# Reading mutations at the interface of a VapC minibinder

The target was ribonuclease VapC from an Omnitrophica bacterium. Its binding site combined a largely nonpolar helical surface with neighbouring loops and strands.

Target sequence: MSAIVIDASVAVKWFLPEIHAEAAGRVLKSRRKLLAPDLIWAEIGNTLWKKNLRREITLKESHEILQDFLRFPLHICSSKALLNTAWSLAIQHNISVYDSLYLALAIGSDCCLITADRKFYESLRGKAIGKKVVWVEDAK

Starting minibinder, 71 residues: NRELREARARLYAKYERTAAAILANGSLGEDEKARRVEDAYKLFELQYAYAFWQVRMRRIKEEQGPEAFNQ

Folding the sequences together gives this model.
């Protein structure tokens, strides 16, 4: 079974009616193993918290989505195990350590990172490492 | 949710049949059997996750309309 790395920008779209939700759903349709660093749990929690604060979802909805997300078949990799590579990538490419954890996992697993974060995706265009990053609508 | 429980039961039954066929295959070593059974279970999990997504998106579309997805 081949693998891909997904980030919180993709995972959130599995539960909420947002642009690119259909593309994110096609990621689930693939027979590929879904990888993420353990940071993803905190990122999803924070996203749901913000959406509730902004009245975009109710507290009950946010709790239900959190529980559903915790049951999704993600293969979680330790951020501690990824940190040395992630830190080097952050320095080399001037990107956050948080984003670099996802890149480090993709490199270490010899697979692509699929993202729906346009700013992050565009920031890597033209760089060799950007070849590891696939825009969610282009995922196959 | 009745639709999701039924989908899970159907997909799990398919997994069970696949696993049984793998375990009964006398031409496979024990390590290969274990690997193939694990792969079949992971496929069941992914297929259920996709079914869950389909049901959820349909309900949102029915309740909020297709314009909800333009955000």
């Amino acid at each position: 079974m081949s693998a891909i790395v997904i980030d919180a920008s993709v995972a959130v779209k599995w539960f909420l009616p947002e642009i690119h939700a259909e593309a994110a759903g096609r990621v689930l349709k693939s027979r590929r193993k879904l990888l993420a660093p353990d940071l993803i749990w905190a990122e999803i929690g924070n996203t749901l918290w913000k959406k509730n604060l902004r009245r975009e979802i109710t507290l009950k909805e946010s709790h239900e989505i959190l529980q559903d997300f915790l049951r999704f078949p993600l293969h979680i990799c330790s951020s501690k195990a990824l940190l040395n590579t992630a830190w080097s990538l952050a320095i080399q490419h001037n990107i956050s350590v948080y984003d670099s954890l996802y890149l480090a996992l993709a490199i270490g697993s010899d697979c692509c990172l699929i993202t729906a974060d346009r700013k992050f995706y565009e920031s890597l265009r033209g760089k060799a490492i950007g070849k590891k990053v696939v825009w969610v609508e282009d995922a196959k | 949710n009745r639709e999701l429980r039924e989908a899970r039961a159907r997909l799990y039954a398919k997994y069970e049949r696949t696993a049984a066929a793998i375990l009964a295959n006398g031409s496979l070593g024990e390590d290969e059997k274990a690997r193939r059974v694990e792969d079949a279970y992971k496929l069941f999990e992914l297929q259920y996750a996709y079914a869950f997504w389909q049901v959820r998106m349909r309900r949102i579309k029915e309740e909020q309309g297709p314009e909800a997805f333009n955000q």

The binder laid its second helix across the site, and its C-terminal loop met the target around P17 and I19. All structures here were modelled, so every effect on binding is a prediction rather than a measurement. Each variant was made from, and compared with, the best design so far, called the reference. Mutations always refer to binder residues.

## 1. R56E and F69Y

With R56E and F69Y, predicted binding fell sharply. Binder R56 had hydrogen-bonded to the backbone of target F15, while binder F69 rested on target P17 and A21 and made a backbone hydrogen bond with I19. The variant could not be placed reliably, leaving each mutation's share unknown.

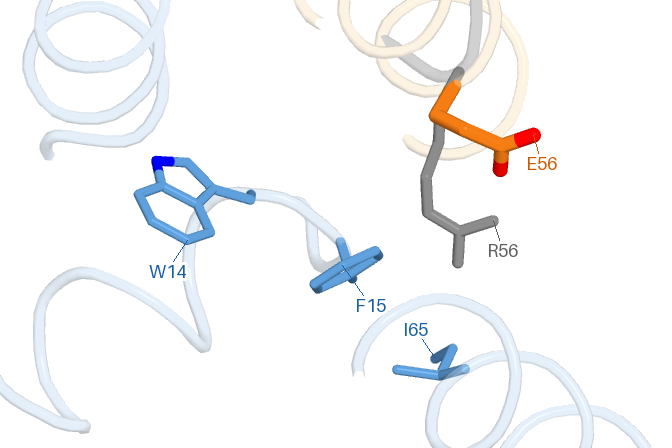
R56E laid onto the earlier pose near target W14, F15 and I65, with the old side chain gray, the new one orange and target residues blue. Dashes in these pictures mark polar contacts in a single prediction; only those that persist from model to model count as bonds in the text.

## 2. W53F and Q64R

Together, W53F and Q64R presumably made the binder far superior to the reference. The smaller ring at 53 kept target W14, G25 and L28 and traded E22 for A21, while binder Y50 gained target G25. Position 64 only grazed target P17, before and after. Phenylalanine may have fitted this nonpolar patch more neatly, though neither mutation was tested alone. Both were carried forward in the new reference.

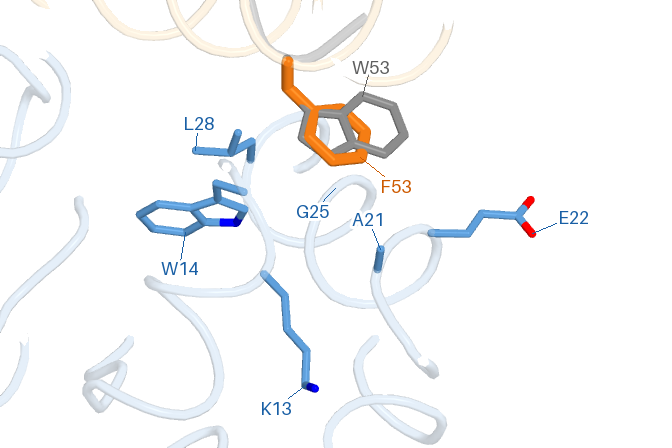
W53F among target W14, A21, E22, G25 and L28.

## 3. M57V

The M57V variant probably bound much less strongly. Valine kept methionine's contacts with target F15 and L16 and added P17, but the pose shifted. Despite new contacts elsewhere, binder E45 and A49 lost target P73, and binder L46 lost target R31. A short, branched side chain may have been unable to fill methionine's role without moving the helix.

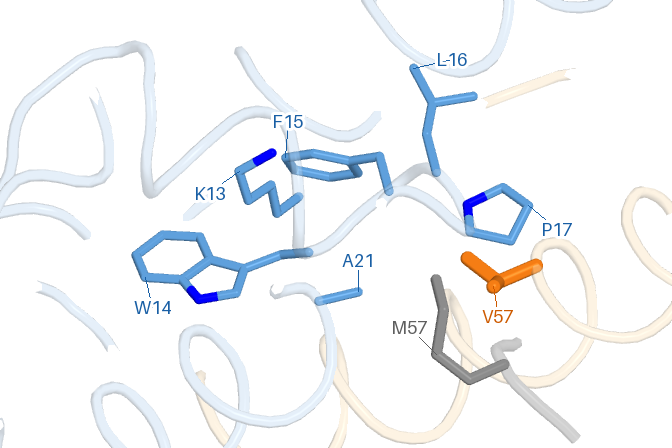
M57V beside target F15, L16 and P17.

## 4. F69Y

F69Y, applied alone, was predicted to yield a looser binder. Tyrosine only brushed target P17, giving up the contact with A21 and the backbone hydrogen bond with I19. The added hydroxyl may have kept the ring from settling into this nonpolar spot.

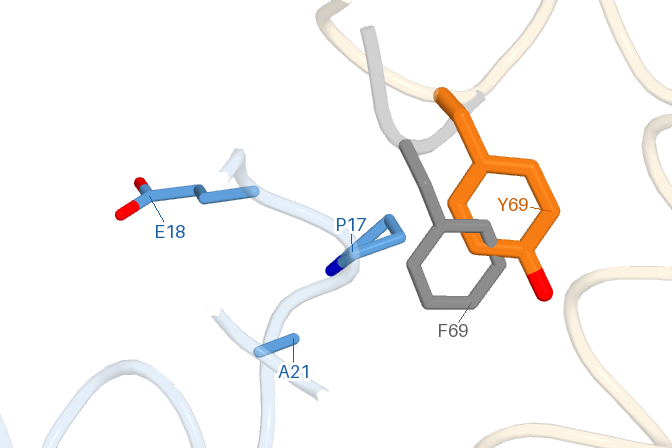
F69Y near target P17, E18 and A21.

## 5. L46Q and R56F

For L46Q with R56F, computed binding went down. Leucine had touched target M1, R31 and L34; glutamine kept L34 and hydrogen-bonded to the backbone of L28 and R32. Phenylalanine at 56 lay against target F15, L16 and P17 but could not supply arginine's hydrogen bond. Binder D39 gained a salt bridge with target K33, while binder F52 lost target F15 and D68. The new polar contacts apparently did not repay the losses.

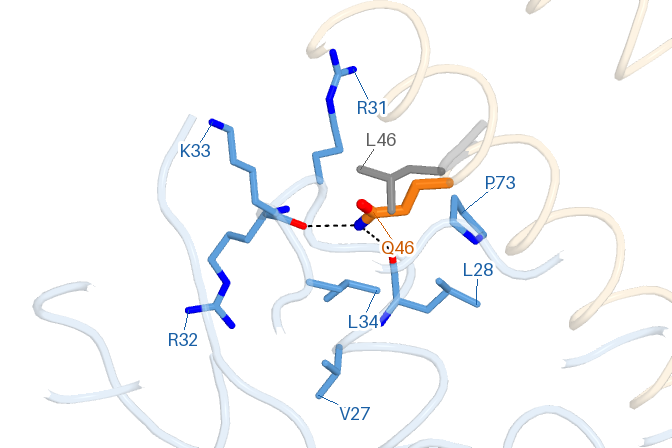
L46Q among target L28, R31, R32 and L34.

## 6. F69V

F69V presumably left the binder inferior to the reference. Valine made no lasting contact with the target, and neighbouring binder A68 lost target P17. Nonpolar character alone seemed insufficient: anchoring the loop probably also took phenylalanine's size and shape.

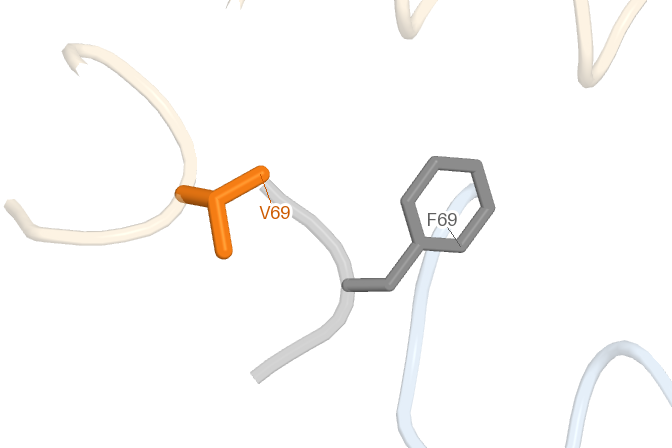
F69V, with the old binder laid onto the new pose and no target residue close enough to draw.

## 7. A49V

The A49V variant was expected to bind less strongly. Valine touched target F72 and P73 just as alanine had, but binder F53, a helical turn away, lost target A21. Extra bulk at this close approach may have nudged the helix out of its best fit.

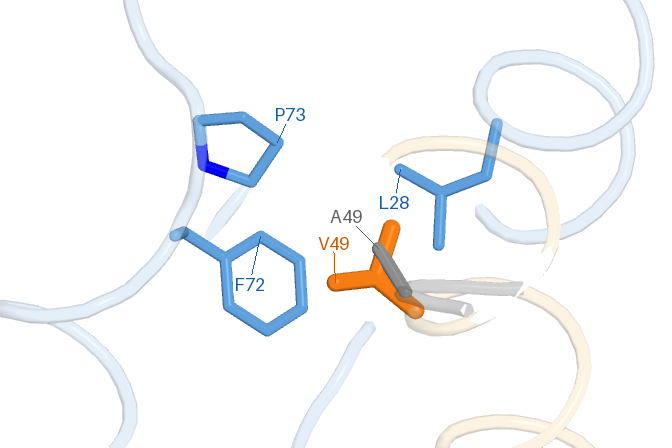
A49V facing target L28, F72 and P73.

## 8. F52I and R56Q

F52I and R56Q yielded a much looser binder in the model. Isoleucine lost phenylalanine's hold on target F15, D68 and F72. Glutamine merely skimmed target W14, F15 and D68, without the backbone hydrogen bond. Both replacements were shorter and probably lacked the reach, which a new salt bridge from binder K61 to target E22 did not offset.

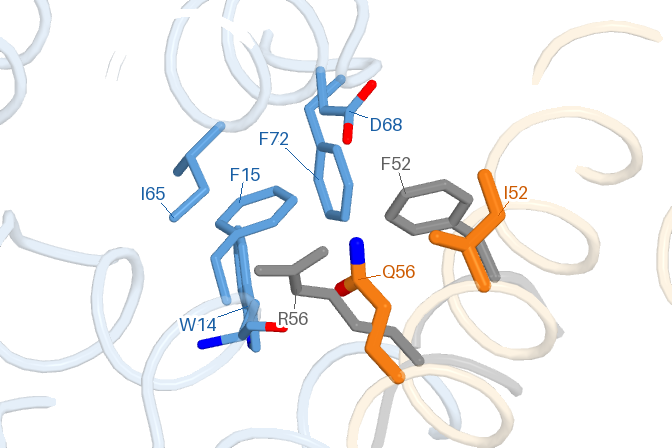
F52I and R56Q near target W14, F15, I65, D68 and F72.

## 9. Q54E

With Q54E, predicted binding stayed about the same. Neither glutamine nor glutamate engaged the target consistently, which likely explains why the added charge mattered little. The reference was kept.

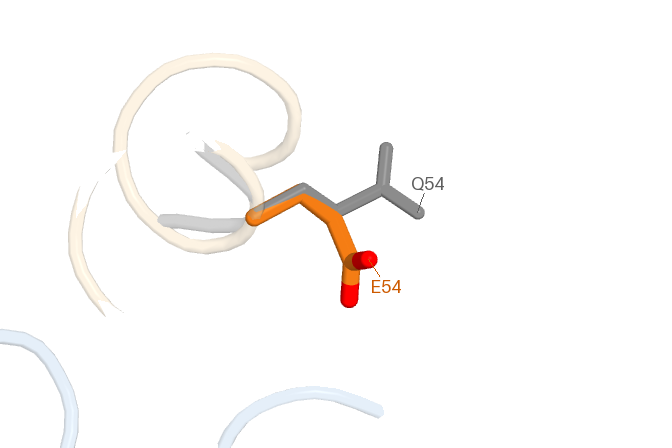
Q54E, with no target residue close enough to draw.

## 10. L46Y and Q71L

L46Y with Q71L presumably made the binder far inferior to the reference. Tyrosine kept target M1 and L34 but exchanged R31 for P73, and binder K42 lost target H75. At the binder's tip, leucine gave up glutamine's contact with target E18. Crowding at 46, a loosened tip or both could have been responsible.

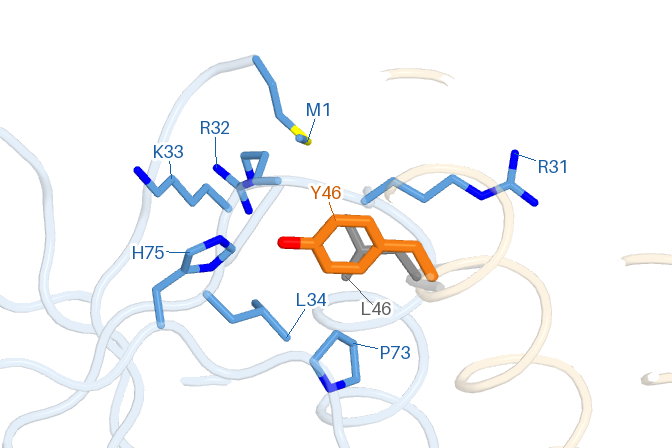
L46Y among target M1, R31, L34, P73 and H75.

## 11. L46I and F69H

The variant carrying L46I and F69H probably bound much less strongly. Isoleucine retained target R31 and L34 but not M1. Histidine, smaller and more polar than phenylalanine, came away from the target, and binder A68 again lost target P17. This echoed the earlier replacements at 69, although the effect of L46I could not be separated.

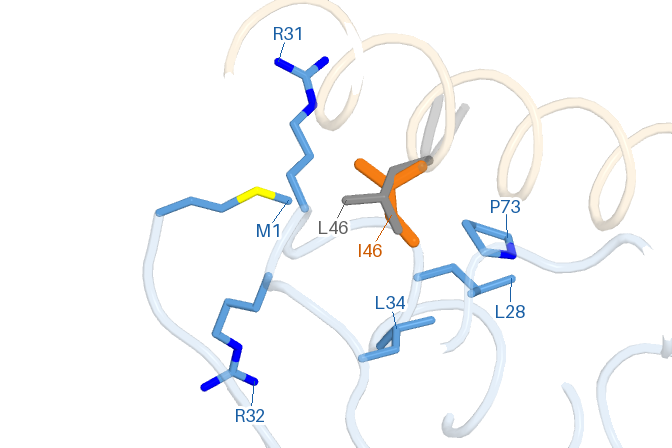
L46I near target M1, R31 and L34.

## 12. L46F and Q71N

L46F and Q71N were predicted to yield a far looser binder. Phenylalanine gained target R32 and P73 and lost M1, while asparagine traded contact with target E18 for a backbone hydrogen bond with I19. Along the helix, binder K42, E45 and Y50 lost target H75, P73 and L28, respectively. The ring may have won its contacts at its neighbours' expense.

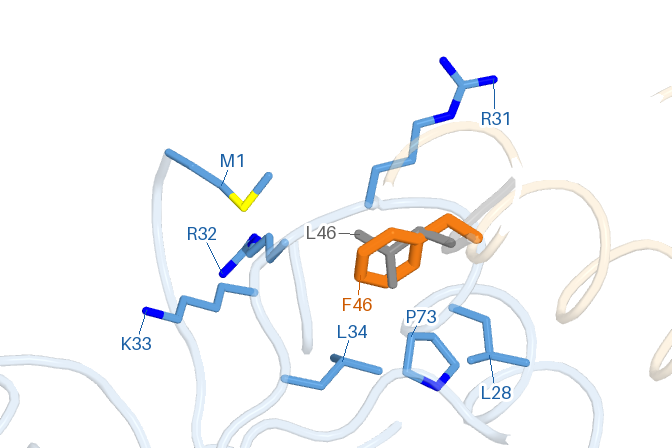
L46F among target M1, R31, R32, L34 and P73.

## 13. Q47I

With Q47I, computed binding dropped steeply. Glutamine had made only glancing contact with target R31, yet the variant had no dependable placement on the target. The contacts did not explain so large an effect.

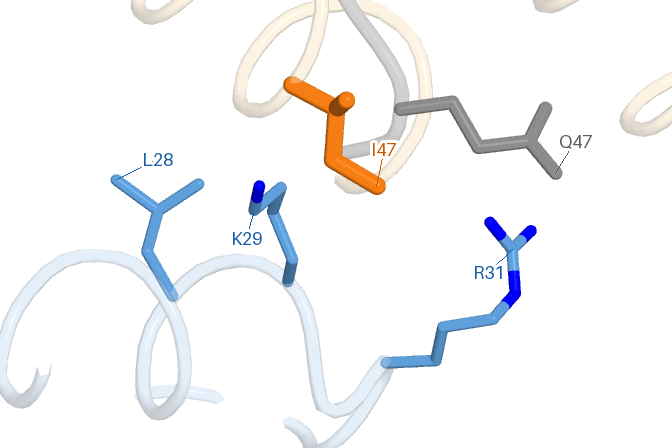
Q47I near target L28, K29 and R31.

## 14. A49W

A49W presumably made the binder inferior to the reference. Tryptophan kept target F72 and P73 and extended to F15, D68 and R71. However, binder F52 lost target D68 and F72, and binder F53 lost target L28. As with valine, enlarging position 49 seemed to disturb aromatic side chains that were already well placed.

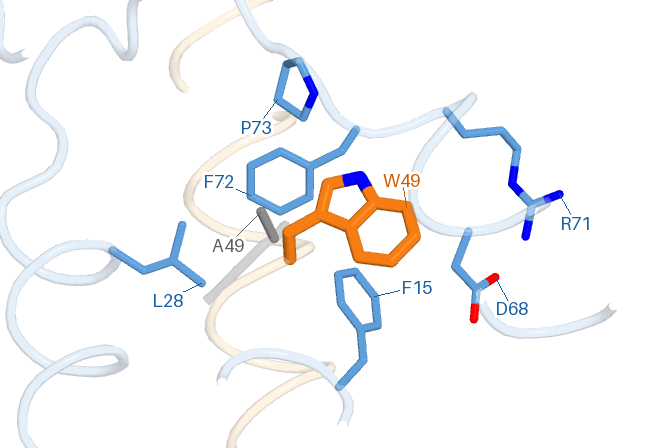
A49W among target F15, D68, R71, F72 and P73.

## 15. R64F

The R64F variant probably bound far less strongly. Arginine had scarcely reached target P17, and with phenylalanine the model found no trustworthy arrangement. Losing a charged, water-friendly side chain may have mattered, but that faint contact offered no explanation.

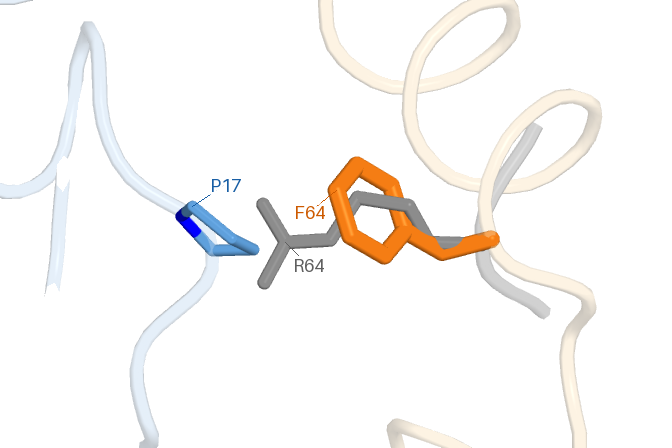
R64F laid onto the earlier pose near target P17.

## 16. K42Y

K42Y yielded a tighter predicted binder. Lysine had touched only target H75. Tyrosine kept that contact, added M1, K33 and P73, and hydrogen-bonded to the backbone of L34 and P73. Binder D39 and L43 also gained target M1, and binder R56 gained target I65. A ring tipped with a hydroxyl seemed well suited to a spot offering both a surface to cover and accessible backbone groups. This variant became the reference.

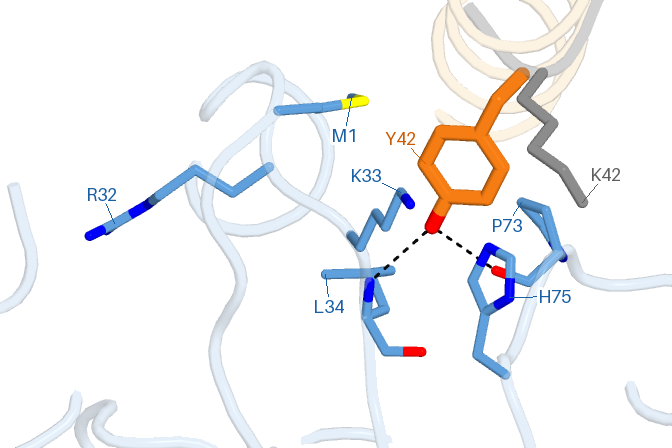
K42Y among target M1, K33, L34, P73 and H75.

## 17. L43Y

With L43Y, predicted binding was essentially unchanged. Leucine had touched target M1 and R31. Tyrosine added a hydrogen bond to R31 but let go of M1, as did binder D39. Gain and loss apparently cancelled, and the reference was kept.

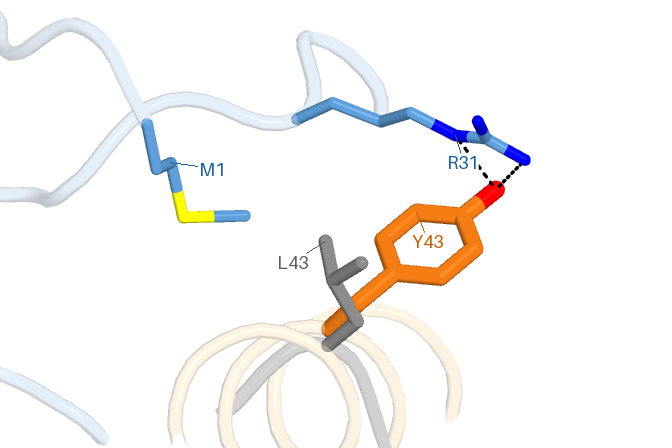
L43Y beside target M1 and R31.

## What this target wants from a binder

The best design was variant 16, carrying K42Y, W53F and Q64R, and it was predicted to bind far better than the start. Its interface was modelled with confidence and included a salt bridge from binder R64 to target E61.

Final sequence: NRELREARARLYAKYERTAAAILANGSLGEDEKARRVEDAYYLFELQYAYAFFQVRMRRIKEERGPEAFNQ

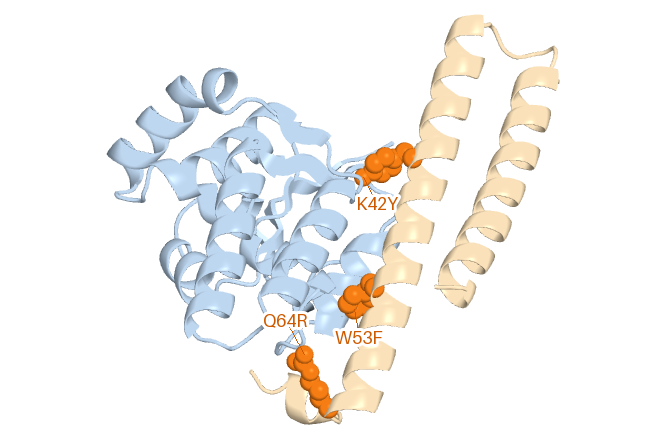
The final complex, with the target pale blue, the binder pale orange and the side chains that differ from the start as orange spheres.

The predictions favored a helix rich in aromatic side chains: Y42 hydrogen-bonding to the backbone of target L34 and P73, Y50 over target G25 to K29, F52 against target F15 and F72, and F53 between target W14 and L28. Among these, they preferred a small alanine at 49 and a flexible methionine at 57. In the binder's loop, phenylalanine at 69 appeared to be the anchor on target P17 and A21.

They also favored leucine at 46, arginine at 56 for its hydrogen bond to the backbone of target F15, and arginine at 64. The evidence for these, as for F52 and F53, came wholly or partly from paired mutations, and Y50 was never varied. Binder positions 43 and 54 tolerated the replacements tried.

The predictions argued against added bulk at 49, valine at 57, smaller or more polar side chains at 69, and the nonpolar replacements tried at 47 and 64. New contacts tended to help when the neighbouring side chains kept theirs.